Designing a nanobody against an archaeal sugar phosphate isomerase/epimerase

The surface covered by the binder was a largely nonpolar patch where a helix, two strands and their neighbouring loops met, with charged side chains around the edge. It belonged to a sugar phosphate isomerase/epimerase from a Thermoplasmatota archaeon, and the sequence used may be just one domain of that protein.

Target sequence: MRLYVELYFSPSGKDPLEVVESLKEIGFEPVVGEYDFAQDYDTPSEYSKMVEELTRALRGTDTRFRLITRKD

Starting nanobody (VHH): QVQLVESGGGLVQPGRSLRLSCAASGYTISNKYVAWYRQAPGKQRELVASIYGDGSTKYADSVKGRFTISRDNGKNTVYLQMNSLKPEDTAVYYCLVVPVTSWGQGTQVTVSS

Predicted structure:
Amino acid sequence: MRLYVELYFSPSGKDPLEVVESLKEIGFEPVVGEYDFAQDYDTPSEYSKMVEELTRALRGTDTRFRLITRKD
Amino acid sequence: QVQLVESGGGLVQPGRSLRLSCAASGYTISNKYVAWYRQAPGKQRELVASIYGDGSTKYADSVKGRFTISRDNGKNTVYLQMNSLKPEDTAVYYCLVVPVTSWGQGTQVTVSS
């Protein structure tokens, strides 16, 4: 399973470069194509942890996001 | 591979205008954050202008009212219109696209008598 993230940066928000680095630090990788980032997971527990870390990283940054899950 | 190519730099007199272009290949930038930075000799690279996925823009105080960032989705290209150029605008200008975090090679702008 793969979790995809689409980000919507804001002029009043955190610098997009800093947001990108924060997502990379928690295991998301930038992707070329339909979405902005991806990370693989196998279990519901892994999914929950990834979403929790992502939400924490984006808290207070004024960056909106969408989550999309797909089979590989 | 993702590539950004800046162009449109040159030597101009104070008060004149230039238009910089940042053409992207290998990545569609129509809904992406794209920014212009500049770096003068001996100084840190600084943010000049940004265009966000929704088309909103942001400018450094030093260029507000003189510079305009814009996007042509049909050409996969971002522009920086630089009016009323001053000697302190002399720098290499770079474009950046996020989130893939790709930089161009830069284009030199020199404003001098």

Residues are numbered sequentially along each chain, not by an antibody scheme. All structures and outcomes here were computed, and none was measured at the bench.

At the start, the binder's CDR1 laid Y27 on target V32 and Y33 on target F9 and P16, while K32 formed a salt bridge with target D36. In CDR2, Y52 covered target F9, S10 and P11, and K58 hydrogen-bonded to the backbone of that proline. In CDR3, L96 met target L17, V98 met target F9, P16 and L17, and P99 met target D36 and F37. Every mutation was made in the binder, and each candidate was compared with the template, meaning the best design up to then.

The first candidate, Y33Q, gave a large predicted loss. Glutamine still reached target F9 and P16, though binder V98 left target L17, and new contacts elsewhere did not compensate. A flexible, polar amide was probably a poor substitute for a flat ring against these nonpolar residues.

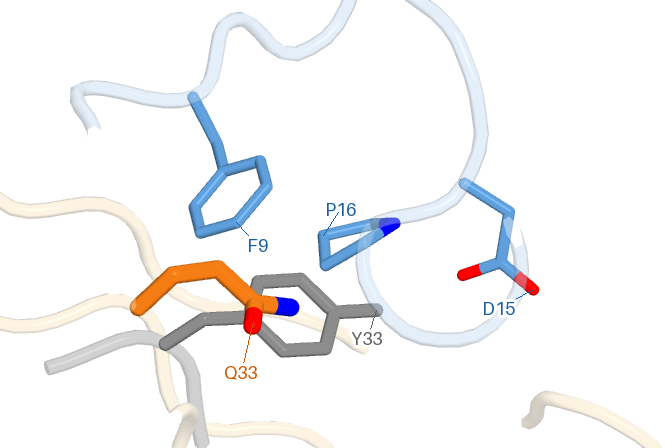
Y33Q with target F9, D15 and P16, with the old side chain in gray, the new one in orange and target residues in blue. Here and below, any dashes link polar atoms that lie close in one sampled model; the text goes by what most predictions agree on, which may be fewer bonds.

Y27V made no appreciable predicted difference, so the template stayed. Valine only grazed target V32, where tyrosine had rested, and CDR3 traded some contacts for others. The tyrosine's contact appeared to be dispensable.

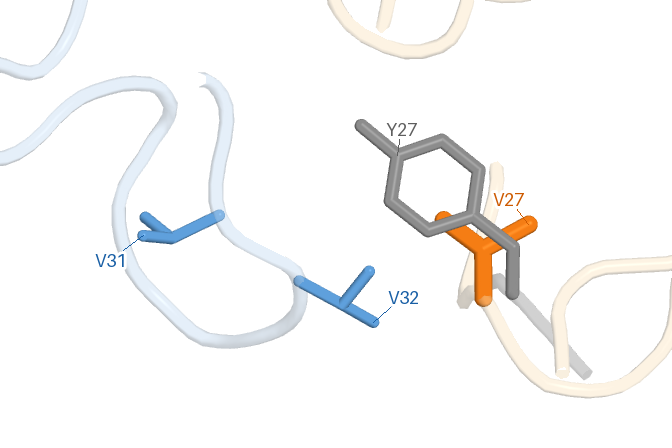
Y27V beside target V31 and V32.

Combining Y52V and K58F in CDR2 was expected to hurt. Valine kept target F9 and P11 but no longer reached S10. Phenylalanine, having no side-chain donor, gave up the hydrogen bond to the target P11 backbone and hardly met that residue. Either mutation could have been responsible.

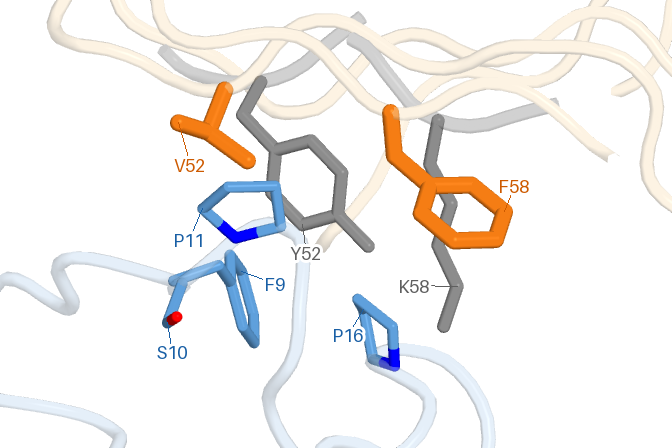
Y52V and K58F with target F9, S10, P11 and P16.

Y33D with Y52L brought a large predicted loss. The binder could not be placed reliably, so there were no new contacts to interpret. Both rings that had met target F9 were gone, and a charge beside that nonpolar residue may have added to the cost.

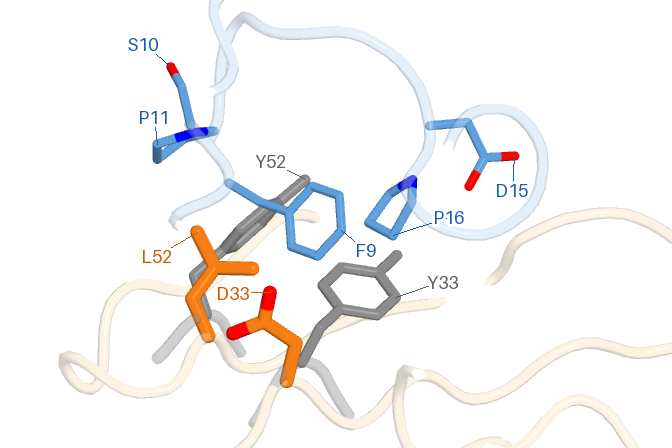
Y33D and Y52L with target F9, S10, P11, D15 and P16.

For S56Y, the prediction was a loss. The CDR2 serine had only skimmed target P11, whereas tyrosine lay against it. Other contacts formed too, although binder V98 lost target L17. The contacts did not explain the result, a reminder that touching more of the target need not improve a design.

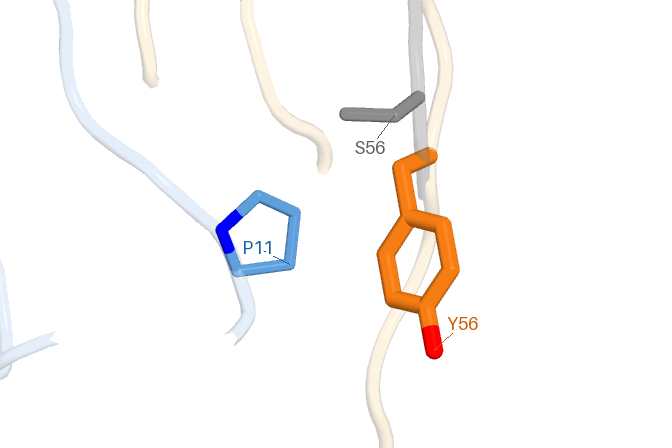
S56Y next to target P11.

K32E was expected to hurt. The salt bridge with target D36 gave way to two negative charges close together. Repulsion in place of attraction was the likely cause, and a new hydrogen bond from binder T101 to target K24 did not offset it.

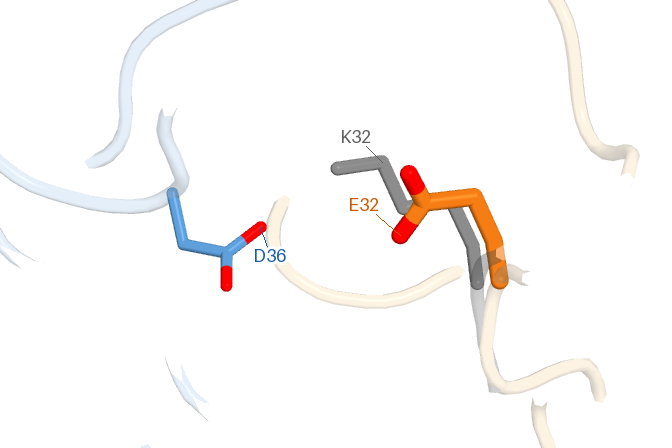
K32E and target D36.

The candidate carrying Y33I and V98F showed a large predicted loss. Isoleucine retained target F9 and P16, while phenylalanine kept target P16 and L17 but lost F9. The salt bridge from binder K32 also broke. Removing one ring and adding another nearby may have shifted the binder, but the two effects could not be separated.

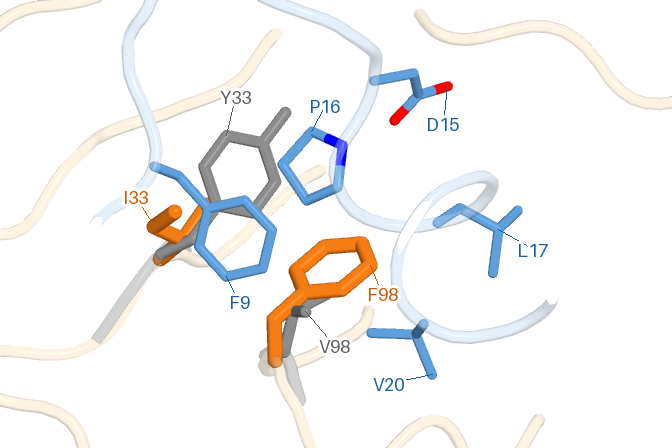
Y33I and V98F with target F9, D15, P16, L17 and V20.

L96V together with V100I produced a predicted gain, and this candidate became the template. The shorter residue 96 drew back from target L17, which framework residues Y37 and W103 now contacted. Isoleucine at 100 settled on target P30, V31 and V32, which valine had only brushed. Better coverage of that nonpolar loop was a plausible reason, though neither mutation was tried alone.

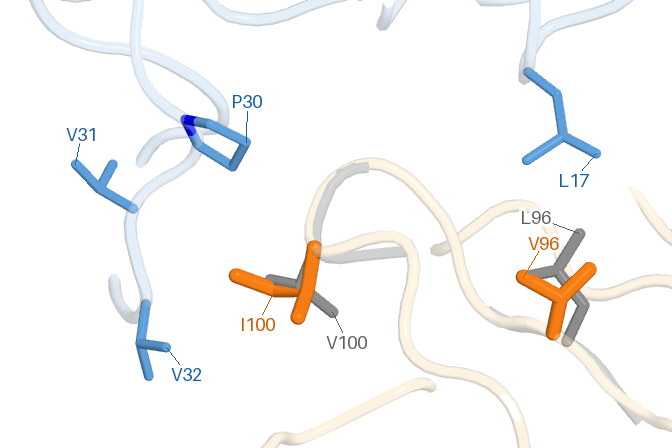
L96V and V100I with target L17, P30, V31 and V32.

On this template, Y33V plus S102Y was a predicted loss. Valine still touched target F9 and P16, and CDR3 position 102 had no stable contact before or after. Binder K58 lost its hydrogen bond, and I100 slipped off target P30 and V31. Given the earlier candidates, the missing ring at 33 was the likelier cause.

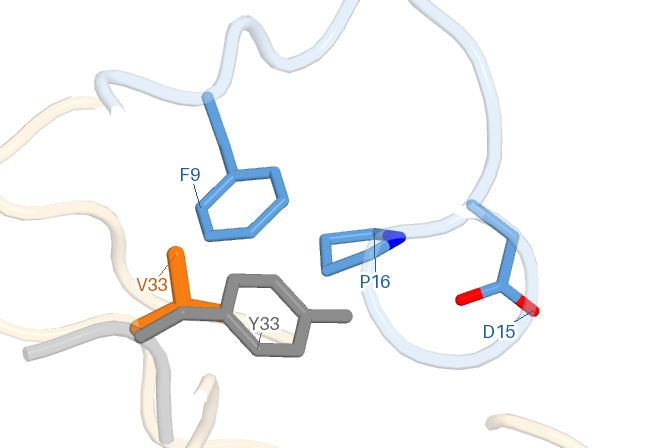
Y33V with target F9, D15 and P16.

G26S was expected neither to help nor to hurt, and was not kept. Glycine and serine both sat at the fringe of CDR1, scarcely reaching target V32. CDR3 contacts were reshuffled with no evident net effect.

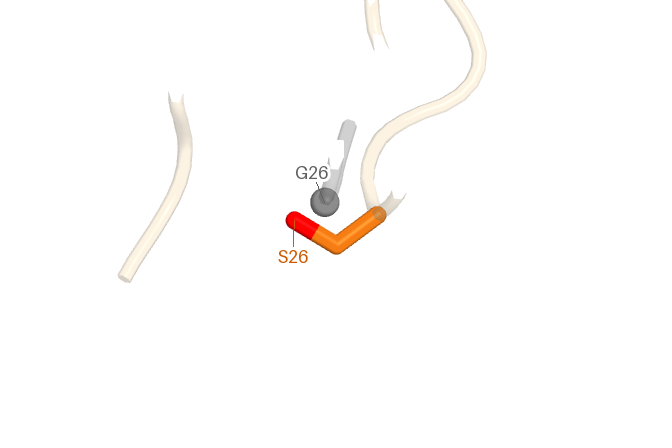
G26S, with no target residue near enough to be drawn.

Y27W and Y33F together left the prediction about level, and the template was retained. Tryptophan took over the contact with target V32, and phenylalanine those with target F9 and P16. Unlike the earlier replacements at 33, this one preserved the ring, suggesting that the ring mattered more than the hydroxyl.

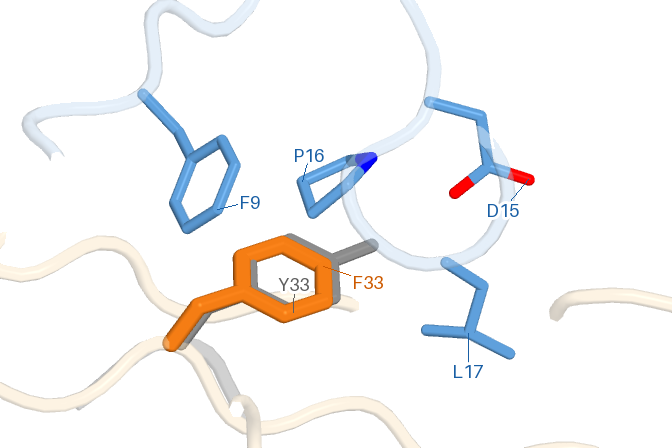
Y33F with target F9, D15, P16 and L17.

With Y27Q there was no clear predicted gain or loss, so it was set aside. Glutamine lay on target V32 as tyrosine had. The same swap had been very costly at 33, which showed how differently two tyrosines in one loop could behave.

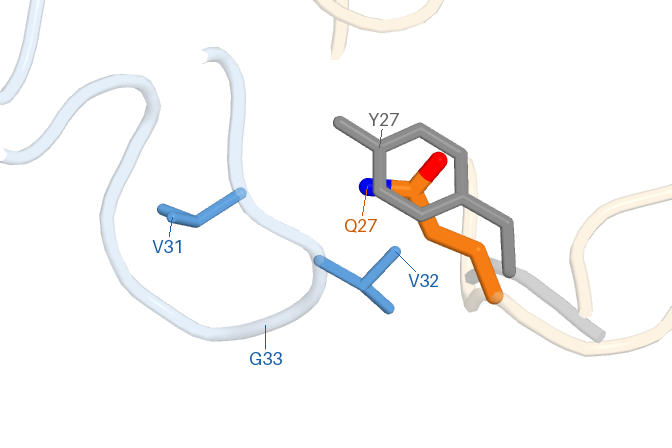
Y27Q with target V31, V32 and G33.

T101L was predicted to be neutral and was not adopted. Leucine in CDR3 leaned on L17 and V20 of the target helix, which threonine had only just reached. The chemistry seemed suitable, and the contacts did not reveal why it brought no benefit.

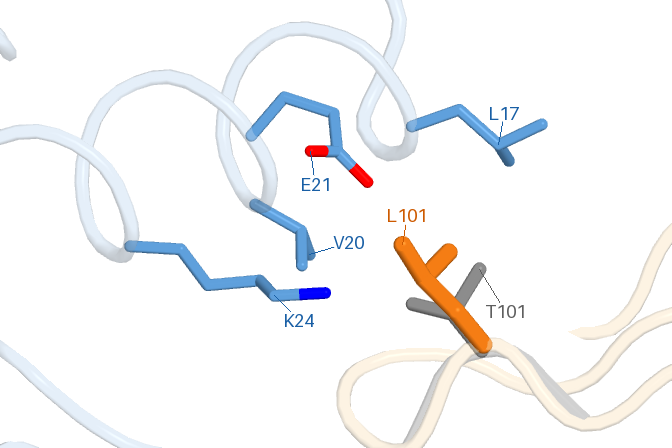
T101L with target L17, V20, E21 and K24.

I100F was expected to help, and it was carried forward as the new template. Phenylalanine met the same target residues as isoleucine, P30, V31 and V32, but its broad ring probably covered them more fully. Nearby, binder V96 gained target L17, V98 moved from target L17 to V20, and P99 reached target P30.

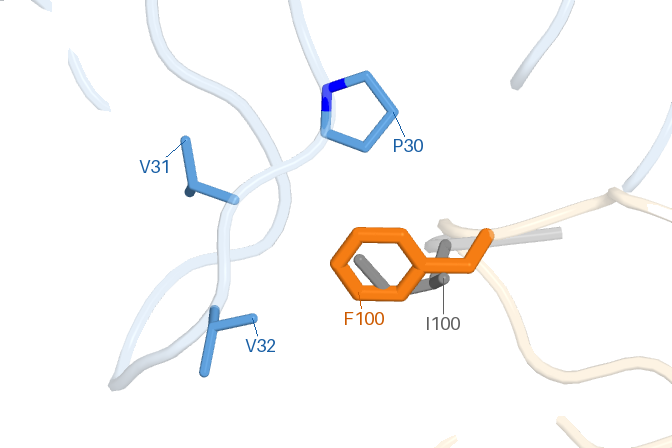
I100F with target P30, V31 and V32.

Pairing V96I with V98L changed the prediction little, and the template stood. Isoleucine stayed on target L17, while leucine added that residue to target F9, P16 and V20. Binder T101 also gained a hydrogen bond to target K24. These positions apparently accepted slightly larger aliphatic side chains without profiting from them.

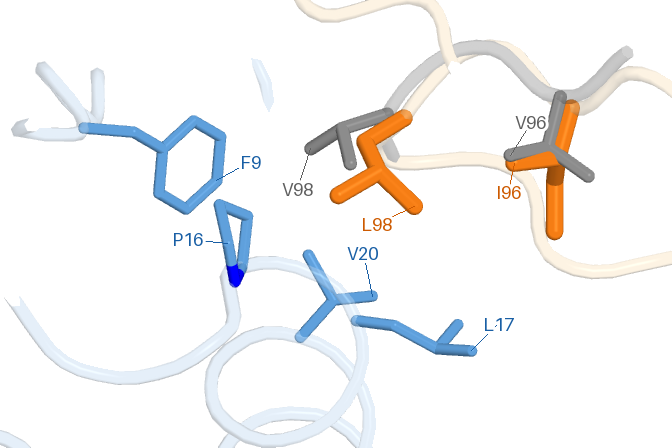
V96I and V98L with target F9, P16, L17 and V20.

A large predicted loss followed from Y52S and T101S. Serine at 52 had only glancing contact with target F9 and P11, where the ring had spanned F9 through P11. Serine at 101 loosened the contact with target V20. Uncovering the surface beneath Y52 was probably the greater cost, though the pair did not prove it.

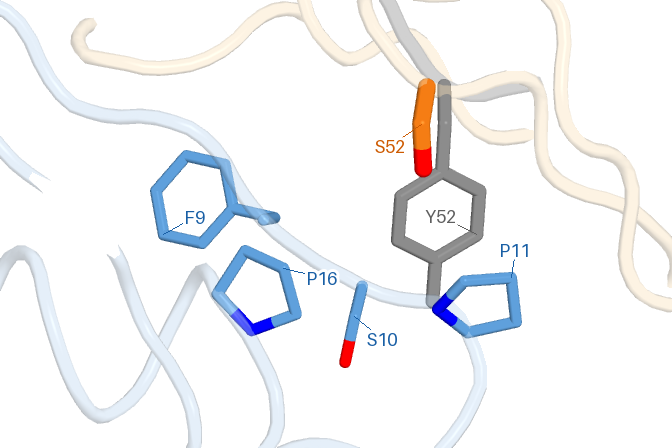
Y52S with target F9, S10, P11 and P16.

P99I was expected to hurt. Isoleucine kept target D36 and F37 but exchanged target P30 for F9, and binder Y27, V96 and T101 lost their earlier packing. Proline restricts the backbone, so it may have held CDR3 in a shape that suited this surface.

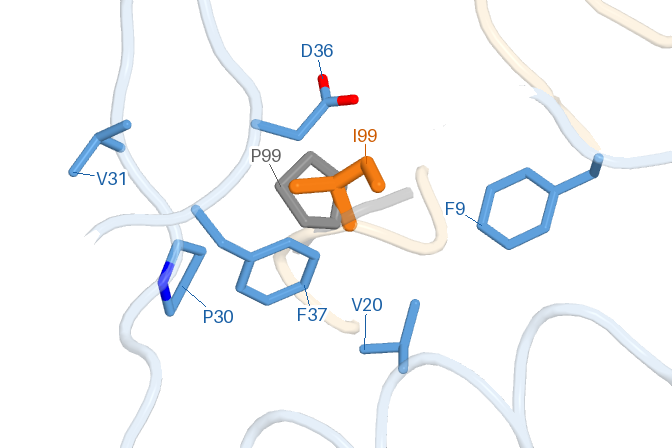
P99I with target F9, V20, P30, V31, D36 and F37.

The combination of Y27R and T101V came out as a predicted loss. Arginine left target V32 and hovered near target V31, G33, Y35 and D36 without forming a salt bridge. Residue 101 switched from target V20 to L17. Both positions had tolerated other mutations, and the contacts did not identify the culprit.

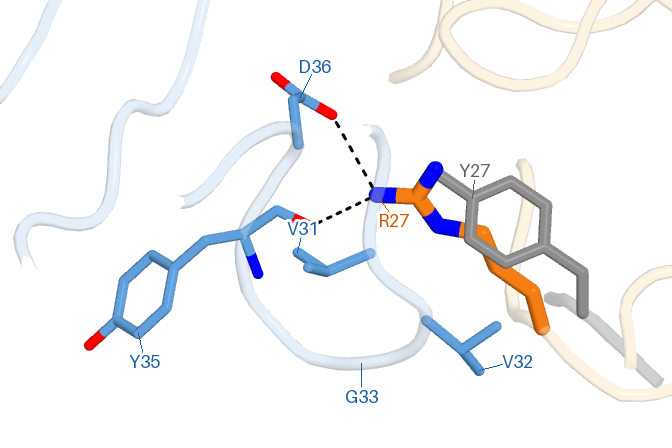
Y27R with target V31, V32, G33, Y35 and D36.

V96W with F100L was expected to hurt. Tryptophan spread from target L17 onto P16 and V20, both of which binder V98 lost. Leucine at 100 abandoned target P30 and V31 and only skirted V32. Crowding at the helix, poorer coverage of the loop, or both could have accounted for this.

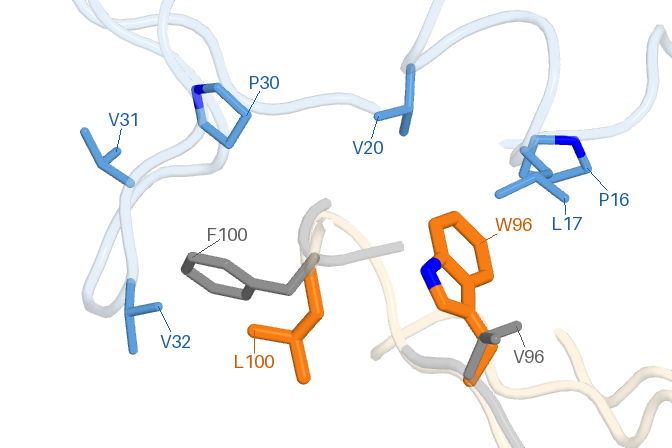
V96W and F100L with target P16, L17, V20, P30, V31 and V32.

The best design overall was the I100F candidate, which differed from the start by L96V and V100F. It was a predicted gain over the starting nanobody, with a confidently modelled interface.

Final design: QVQLVESGGGLVQPGRSLRLSCAASGYTISNKYVAWYRQAPGKQRELVASIYGDGSTKYADSVKGRFTISRDNGKNTVYLQMNSLKPEDTAVYYCVVVPFTSWGQGTQVTVSS

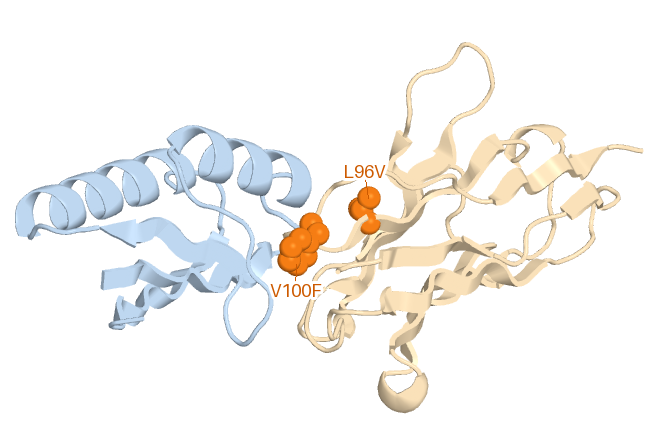
The final complex, with the target in pale blue, the binder in pale orange and side chains that differ from the start as orange spheres.

For this target, the predictions favored aromatic rings at binder position 33, over target F9 and P16, at 52, over target F9 through P11, and at 100, over target P30 through V32. They favored a positive K32 opposite target D36 and a proline at 99 against target P30, D36 and F37. Modest aliphatic side chains at 96 and 98 suited the target helix, with framework Y37 and W103 also resting on target L17. K58 seemed worth keeping for its backbone hydrogen bond, although it was never changed alone. Binder positions 26, 27 and 101 allowed some variety.

The predictions argued against removing the rings at 33 and 52, placing a negative charge at 32, replacing P99 with isoleucine or putting tyrosine at 56. Large aromatics at 96 or 98, and arginine at 27, also appeared in losing candidates, but only alongside other mutations.